The target is a bacterial TfoX C-terminal domain-containing protein: MKISDMRGLGPKSSERLSAVGIDTAEKLEEIGAVAAYRLLSDAFPDWVSPNALWGMQAALMEIDWRQLPRELKDQLLDELES

The starting antibody Fv, with its heavy (H:) and light (L:) chains each numbered sequentially: VH: QVQLQQSGPRLVRPSQTLSLTCAISGDSVSNTEYAWNWIRQSPSRGLEWLGYTFLFNGWINDYAVSVKSRITVNPDTSRNQFTLQLNSVTPEDTALYYCARDTEDSALGYWGQGTLVTVSS VL: QSALTQPASVSGSPGQSITISCTGTSSDIGRHGSVSWYQQHPDKAPKVLLYYVNYRASGVSSRFSGSKSGNTASLTISGLQAEDQADYHCSSPADNEYMVFGGGTKLTVL

Predicted structure:
């Protein structure tokens, strides 16, 4: 399944993820949103904010990022700091 | 390039319904990445977010507490646009109305040109 | 009654740095990490400058920077230029609304 076919992710997300070796939904699920975000933020520091983390996590959960629980967002940020 | 083009009447009488339209080019109202927003601006209140619509598993709406009882935001997929309907207007609803697409964490990256609506007898 | 408090006006001379504050509560700026800043010239729609506190939108000068501490966010403009004269608005998500705005700050370049 292409990244751009995931709900909540589009052509820009697909292009950036492909540039860091994540070109399918299955690869994104395997690596996880936090690890993917680290790769993206390293590759595109001026363009990739924590909203990319919310977008990828929500897409994997099949919800809109606006519906992510605050507690989960806090957990993801704590994982980034580890 | 994403562009948002607004249309609608500039004068509305008190107690009537204000209706505005925002036509989208360069993107789709059905794009599940983004929400389609209405904002207004007045000298006394500054910028106010009014509400949005977006598609995910069906159409989802949310509205500002101050207008929630009177507002509807509707998509129109056949015309690639979305509308604002604000019922029972008063002179306090006189404002410059904008449509906008969000981008990141409530950031509004693309704005329509604005429509000044006067509510007056 | 704007949800976020900004000074009504600030001023500076060309070449100086200025800072515009935006103060909210633990229900908006204090809880949510995503503060945005918009520049608005007369008769124009707002234009996003910064999002998520300190990320610059495409094409925005590095003279614009942001920070946040507790319930207060700040926009700093360094090397002030005549074209920076405009209104500046902050925004944040809030617990009960998708986003709330500050009252706006008029920047005058003298």
């Amino acid at each position: 399944m292409k990244i751009s076919d995931m709900r909540g992710l589009g052509p820009k997300s697909s292009e950036r993820l492909s540039a860091v070796g994540i070109d399918t939904a299955e690869k994104l699920e395997e690596i996880g949103a936090v690890a993917a975000y680290r790769l993206l933020s390293d590759a595109f520091p001026d363009w990739v904010s924590p909203n990319a983390l919310w977008g990828m996590q929500a897409a994997l959960m099949e919800i809109d990022w606006r519906q992510l629980p605050r507690e989960l967002k806090d957990q993801l940020l704590d994982e980034l700091e580890s | 390039q994403v562009q948002l083009q607004q249309s609608g009447p500039r004068l509305v009488r008190p107690s009537q319904t204000l209706s505005l339209t925002c036509a989208i080019s360069g993107d789709s109202v059905s794009n599940t990445e983004y929400a389609w927003n209405w904002i207004r601006q007045s000298p006394s209140r500054g910028l106010e977010w009014l509400g949005y619509t977006f598609l995910f598993n069906g159409w989802i709406n949310d509205y500002a507490v101050s207008v929630k009882s009177r507002i509807t935001v509707n998509p129109d997929t056949s015309r690639n646009q979305f509308t604002l309907q604000l019922n029972s207007v008063t002179p306090e609803d006189t404002a410059l109305y904008y449509c906008a697409r969000d981008t990141e964490d409530s950031a509004l990256g693309y704005w329509g040109q604005g429509t000044l609506v006067t509510v007056s007898s | 009654q704007s949800a976020l408090t900004q000074p009504a006006s600030v001023s500076g001379s060309p070449g100086q740095s200025i800072t515009i504050s935006c103060t909210g509560t633990s229900s908006d700026i204090g809880r949510h990490g995503s503060v945005s800043w918009y520049q608005q010239h007369p008769d124009k729609a707002p234009k996003v400058l910064l999002y998520y506190v300190n990320y610059r939108a495409s094409g925005v000068s590095s003279r614009f920077s942001g920070s946040k501490s507790g319930n207060t966010a700040s926009l700093t403009i360094s090397g002030l230029q005549a074209e920076d004269q405009a209104d500046y608005h902050c925004s944040s998500p809030a617990d009960n609304e998708y986003m709330v705005f500050g009252g706006g700050t008029k920047l005058t370049v003298l």

All structures and binding effects described here are predicted by computation, and none has been measured.

What does serine in place of H:Asp105 do, given that this CDR-H3 aspartate rests against the target's Asn51? The edit is predicted to be deleterious, so the start remains the working design. No reliable pose emerges, leaving open whether charge or shape matters.

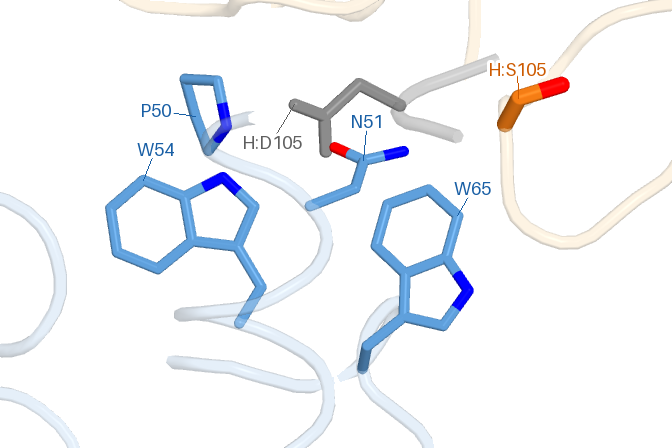
Serine (orange) in place of H:Asp105 (gray), with target Asn51 and Trp65 (blue). These views use one predicted model apiece and draw its polar contacts as dashes; the text counts only contacts that most of the models share.

How about leucine in place of H:Asp105, plus aspartate in place of H:Thr32, which grazes target Arg7, Gly8 and Asp64 from CDR-H1? The pair ranks lower. The complex cannot be modelled with confidence, and neither edit can be blamed alone.

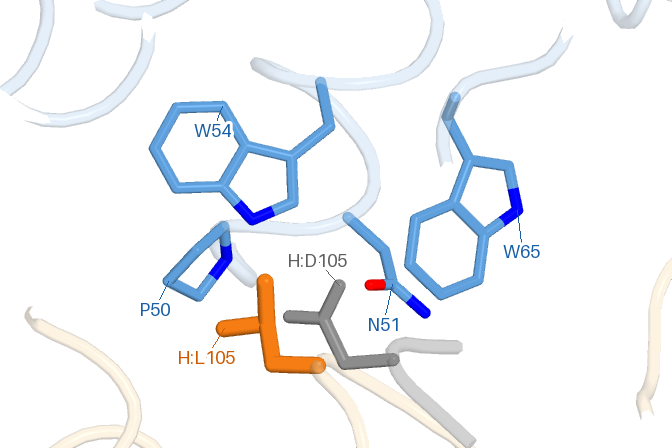
Leucine in place of H:Asp105, with target Asn51 and Trp65.

What follows from glutamate in place of L:Ser34, a CDR-L1 residue with no lasting target contact? It ranks far higher and enters the working design. The glutamate forms a salt bridge with target Lys73 and a hydrogen bond with Trp54, probably because its longer, acidic side chain reaches partners that serine cannot. Elsewhere, H:Glu104 pairs with target Lys12, while L:Tyr98 loses its hydrogen bond to Arg66.

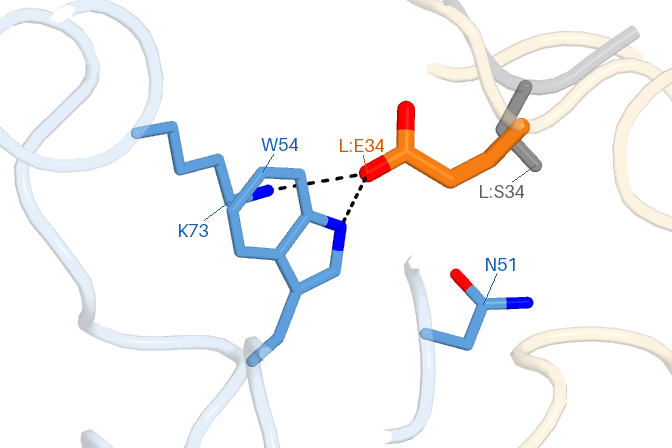
Glutamate in place of L:Ser34, with target Trp54 and Lys73.

In CDR-H2, H:Tyr52 lies against target Arg66 and H:Asn57 hydrogen-bonds to Arg7. What happens with aspartate in place of each? The result is predicted to be strongly deleterious, with no dependable pose. Nearby arginines apparently do not guarantee that short acids can replace a ring and a neutral amide.

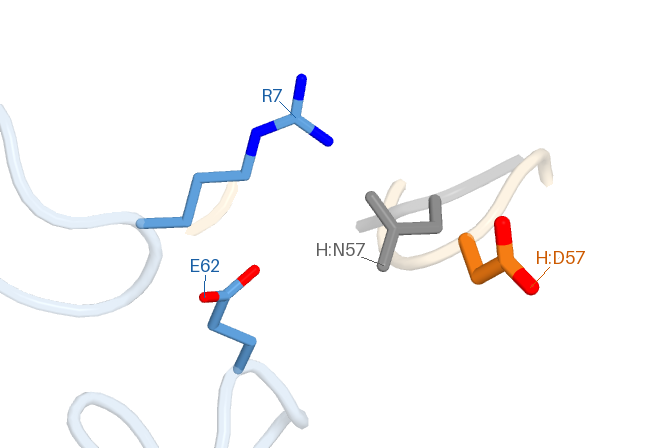
Aspartate in place of H:Asn57, overlaid on the earlier pose, with target Arg7 and Glu62.

What of glutamate in place of the lightly touching H:Thr32, with tryptophan in place of L:Tyr98, which meets target Trp65 and Arg66 from CDR-L3? This trial ranks higher, and both edits are kept. The glutamate makes a salt bridge with target Arg7, and the tryptophan covers the same residues as before, although the bridge from H:Glu104 to Lys12 disappears. The new charge pair, the broader ring or both could explain the gain.

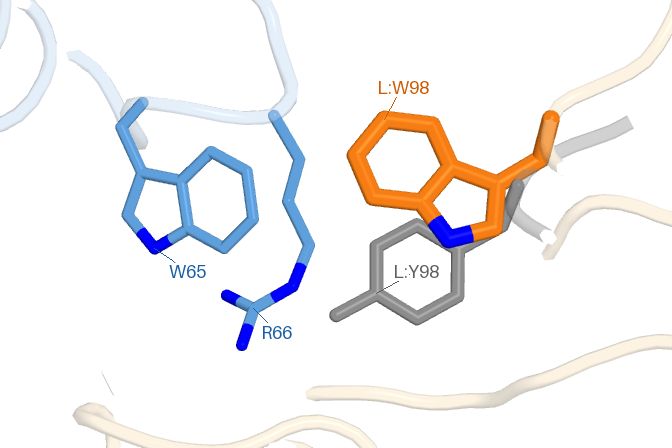
Tryptophan in place of L:Tyr98, with target Trp65 and Arg66.

How does the design fare with glycine in place of that L:Trp98 and isoleucine in place of L:Tyr52, a CDR-L2 ring against target Ser49 and Pro50? It ranks far lower. No trustworthy pose is found, but removing two aromatic side chains plausibly costs much packing surface.

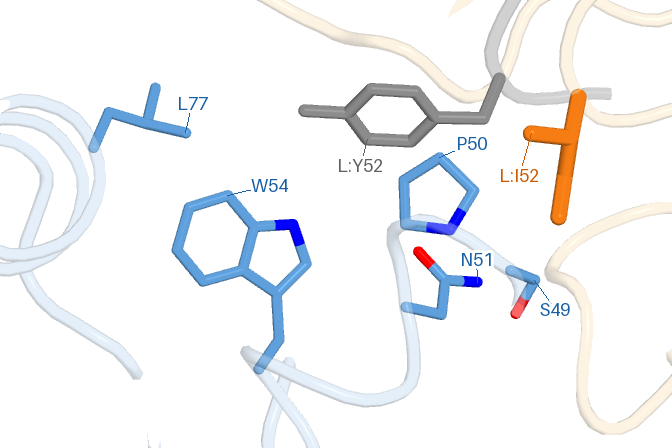
Isoleucine in place of L:Tyr52, with target Ser49, Pro50 and Asn51.

What comes of isoleucine in place of H:Ala35, which touches target Arg66 from CDR-H1? The edit is predicted to be strongly deleterious. The binding geometry is uncertain, though a branched side chain may crowd a space that only fits a small one.

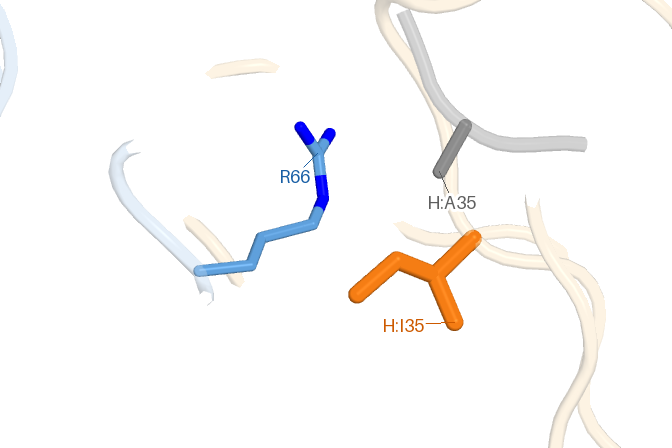
Isoleucine in place of H:Ala35, with target Arg66.

And methionine in place of H:Phe56, the CDR-H2 ring that spans target Arg7, Glu62, Ile63 and Asp64? This ranks far lower. Methionine trades Glu62 for Gln67, and L:Glu34 loses its hydrogen bond to target Trp54. A flexible chain probably fills this patch less well than a flat ring.

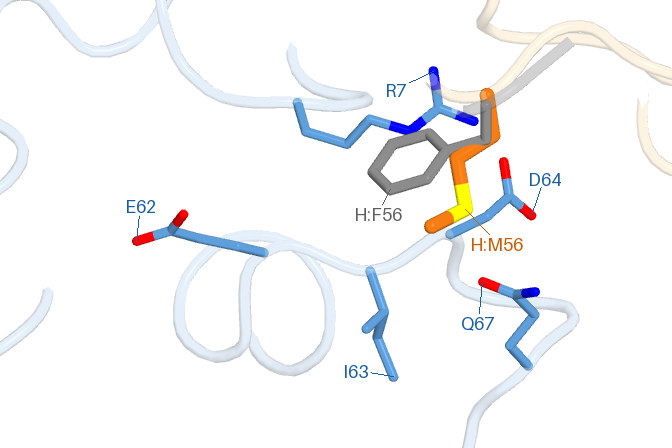
Methionine in place of H:Phe56, with target Arg7, Glu62 and Gln67.

L:Tyr55 in CDR-L2 covers target Val48, Ser49 and Pro50 and hydrogen-bonds to the Val48 backbone. What if arginine takes its place, with phenylalanine in place of H:Tyr52 beside target Arg66? The pair is predicted to be deleterious. Phenylalanine still meets Arg66, while the new arginine keeps the backbone bond but packs only against Ser49. That reduced coverage may be the cost, though the missing H:Tyr52 hydroxyl could contribute.

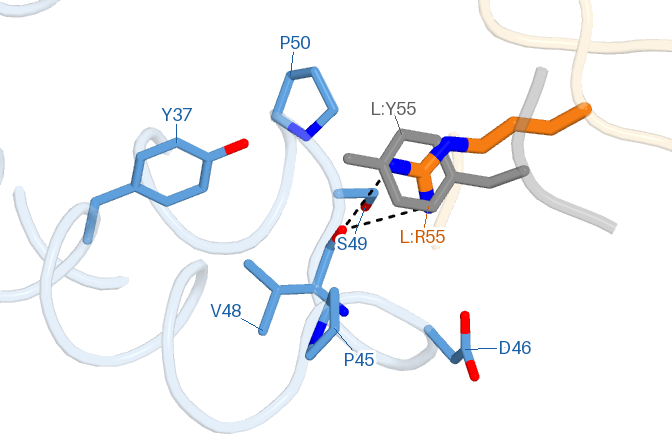
Arginine in place of L:Tyr55, with target Val48, Ser49 and Pro50.

What about glutamate in place of H:Asn57, the partner of target Arg7, and arginine in place of L:Tyr52, which leans on Ser49 and Pro50? The variant ranks far lower and has no convincing pose. Either new charge might disturb a site suited to a neutral residue.

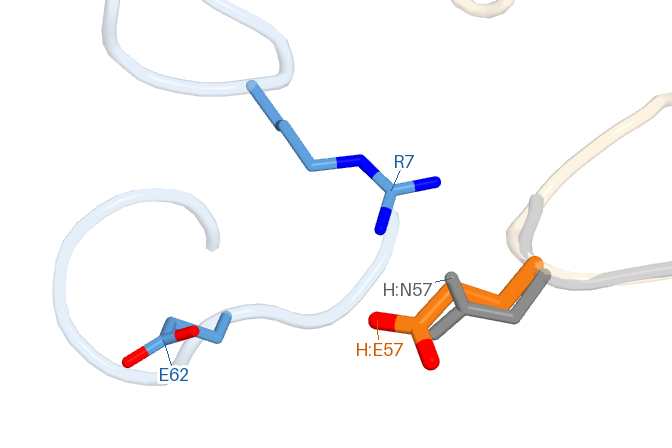
Glutamate in place of H:Asn57, overlaid on the earlier pose, with target Arg7 and Glu62.

With L:Glu34 engaging target Trp54 and Lys73, what does serine in its place do now? The reversal is predicted to be strongly deleterious. Both contacts vanish, as does a salt bridge from L:Asp95 to target Arg70, suggesting that the glutamate also steadies its neighbourhood.

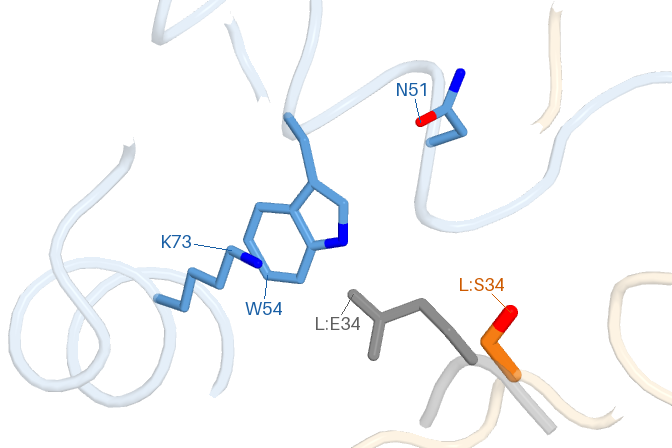
Serine in place of L:Glu34, with target Trp54 and Lys73.

How does lysine in place of H:Asp105 fare, when the aspartate's link to target Asn51 is a backbone hydrogen bond? It ranks far lower. Lysine lies against Asn51 and Trp65, while L:Tyr52 slips off target Ser49. Alongside the serine and leucine trials, this suggests a preference for an acid here, perhaps because the target site carries several positive charges.

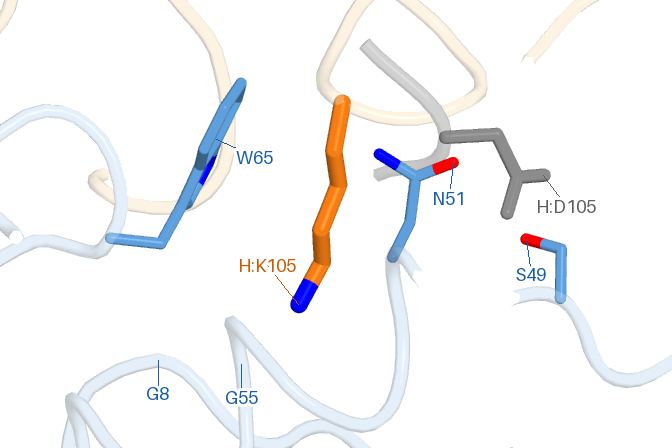
Lysine in place of H:Asp105, with target Asn51 and Trp65.

What results from isoleucine in place of H:Phe56 and aspartate in place of L:Tyr52, whose rings cover the target around Ile63 and Pro50 respectively? Together they are predicted to be strongly deleterious. Without a credible pose, lost aromatic packing is only a likely explanation.

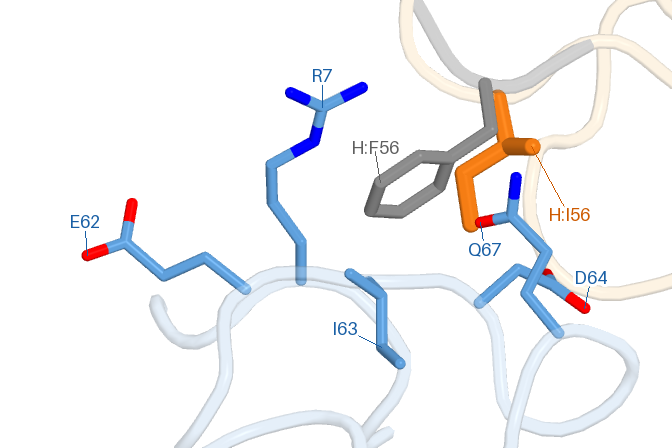
Isoleucine in place of H:Phe56, overlaid on the earlier pose, with target Arg7 and Ile63.

What if methionine in place of H:Phe56 is paired with leucine in place of L:Tyr55, the ring along target Val48 to Pro50? This ranks far lower than the working design. Methionine again exchanges Glu62 for Gln67, leucine touches only Pro50, and H:Asn57 lets go of target Arg7. Methionine was costly alone, so leucine's share is unclear.

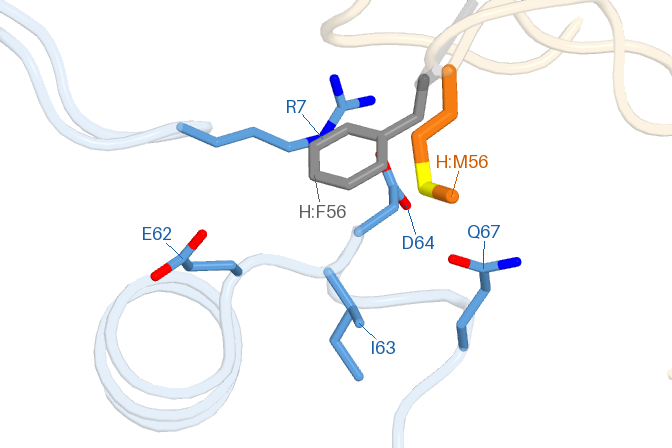
Methionine in place of H:Phe56, with target Arg7, Ile63 and Gln67.

And tyrosine in place of H:Phe56, on that same patch, again with leucine in place of L:Tyr55? The combination ranks lower. Tyrosine retains the ring's contacts and adds hydrogen bonds to the backbone of target Glu62 and Ile63, while leucine meets only Ser49. The added bonds may not repay the removal of water from the hydroxyl, or the leucine may carry the cost.

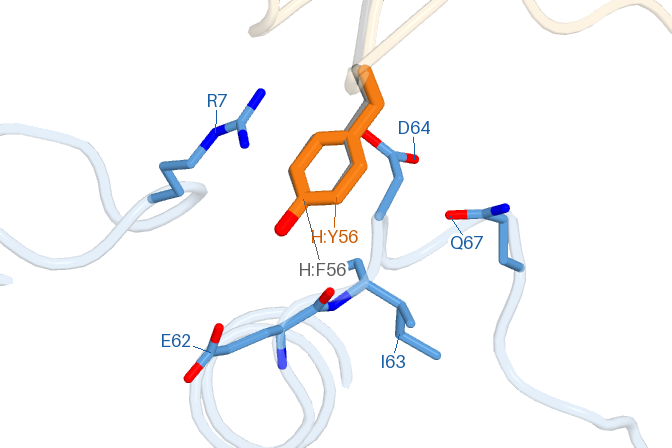
Tyrosine in place of H:Phe56, with target Glu62 and Ile63.

What does asparagine in place of L:Tyr55 do by itself, beside target Val48, Ser49 and Pro50? It is predicted to be strongly deleterious. Asparagine makes no persistent contact, and seems too short to reach the Val48 backbone and too polar to replace the ring's packing.

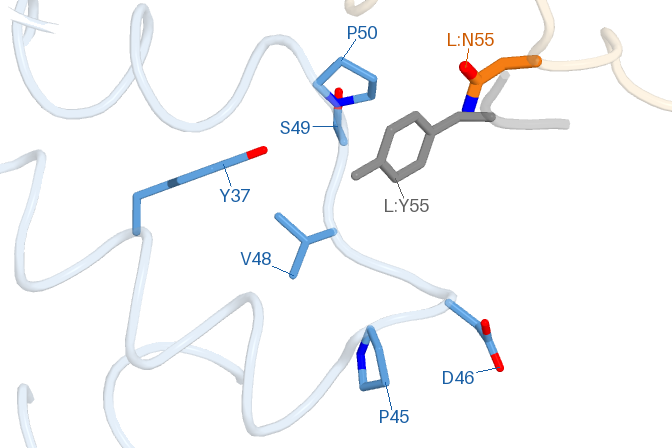
Asparagine in place of L:Tyr55, with target Val48, Ser49 and Pro50.

H:Glu33 in CDR-H1 makes a backbone hydrogen bond with target Arg66, whereas L:Gly33 in CDR-L1 has no stable contact. What happens with tyrosine in place of the first and isoleucine in place of the second? The pair is predicted to be beneficial and joins the working design. Tyrosine keeps the bond and covers target Leu9, Gly10 and Pro11, isoleucine nestles against Pro50, Trp54 and Leu77, and H:Glu104 gains bonds to the backbone of target Lys12 and Ser13. Burying more nonpolar surface at either site probably helps.

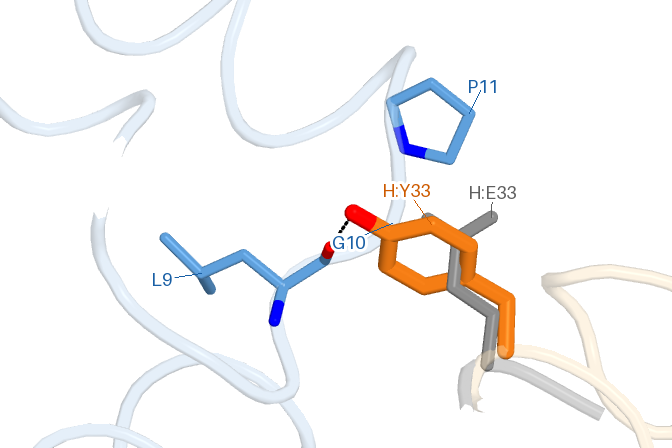
Tyrosine in place of H:Glu33, with target Leu9, Gly10 and Pro11.

What about glutamate in place of H:Tyr33, now over target Leu9 to Pro11, with leucine in place of L:Tyr55, over Val48 to Pro50? The pair is predicted to be neutral, and the working design stays unchanged. Glutamate keeps only the Arg66 bond, and leucine touches only Ser49. These lost contacts do not explain the tie, which hints that L:Ile33 supplied much of the preceding gain, although no trial isolates it.

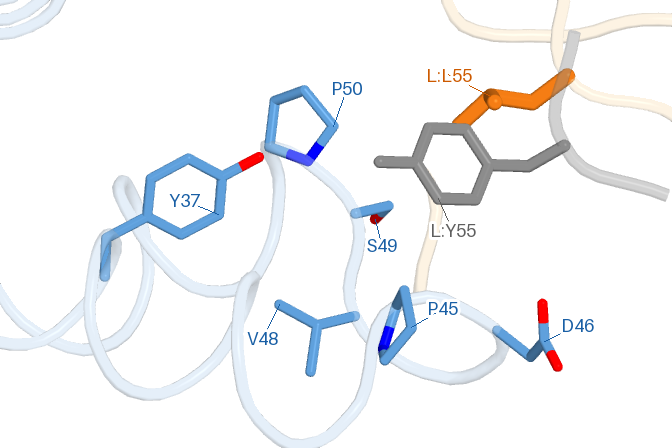
Leucine in place of L:Tyr55, with target Val48, Ser49 and Pro50.

The best design overall ranks far higher than the start and carries H:Glu32, H:Tyr33, L:Ile33, L:Glu34 and L:Trp98: VH: QVQLQQSGPRLVRPSQTLSLTCAISGDSVSNEYYAWNWIRQSPSRGLEWLGYTFLFNGWINDYAVSVKSRITVNPDTSRNQFTLQLNSVTPEDTALYYCARDTEDSALGYWGQGTLVTVSS VL: QSALTQPASVSGSPGQSITISCTGTSSDIGRHIEVSWYQQHPDKAPKVLLYYVNYRASGVSSRFSGSKSGNTASLTISGLQAEDQADYHCSSPADNEWMVFGGGTKLTVL

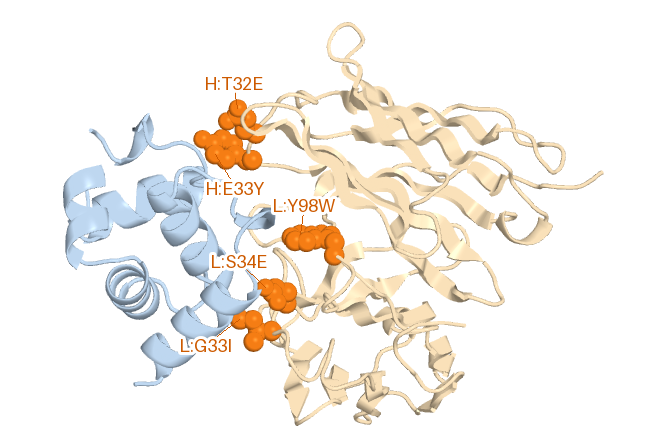
The final complex, with the target pale blue, the binder pale orange and side chains that differ from the start as orange spheres.

For this target, the predictions favor acids that can reach its basic residues. The clearest case is L:Glu34, beside target Lys73 and Trp54. In the modelled complex, H:Glu32, H:Asp102 and L:Asp95 likewise pair with target Arg7, Arg66 and Arg70, and aspartate is preferred at H:105.

They also favor broad packing surfaces: phenylalanine at H:56 against target Glu62 to Asp64, aromatic rings at H:52 and L:98 around Arg66, and tyrosines at L:52 and L:55 along Ser49 and Pro50, although leucine at L:55 is tolerated in one combination. Isoleucine at L:33 and tyrosine at H:33 are favored as a pair, with the tyrosine seemingly more dispensable.

The predictions argue against bulk at H:35, a positive charge at H:105, methionine at H:56 and a short polar residue at L:34 or L:55. Acids at H:52 or H:57 and charges at L:52 also look unfavorable, though they were tried only alongside other edits.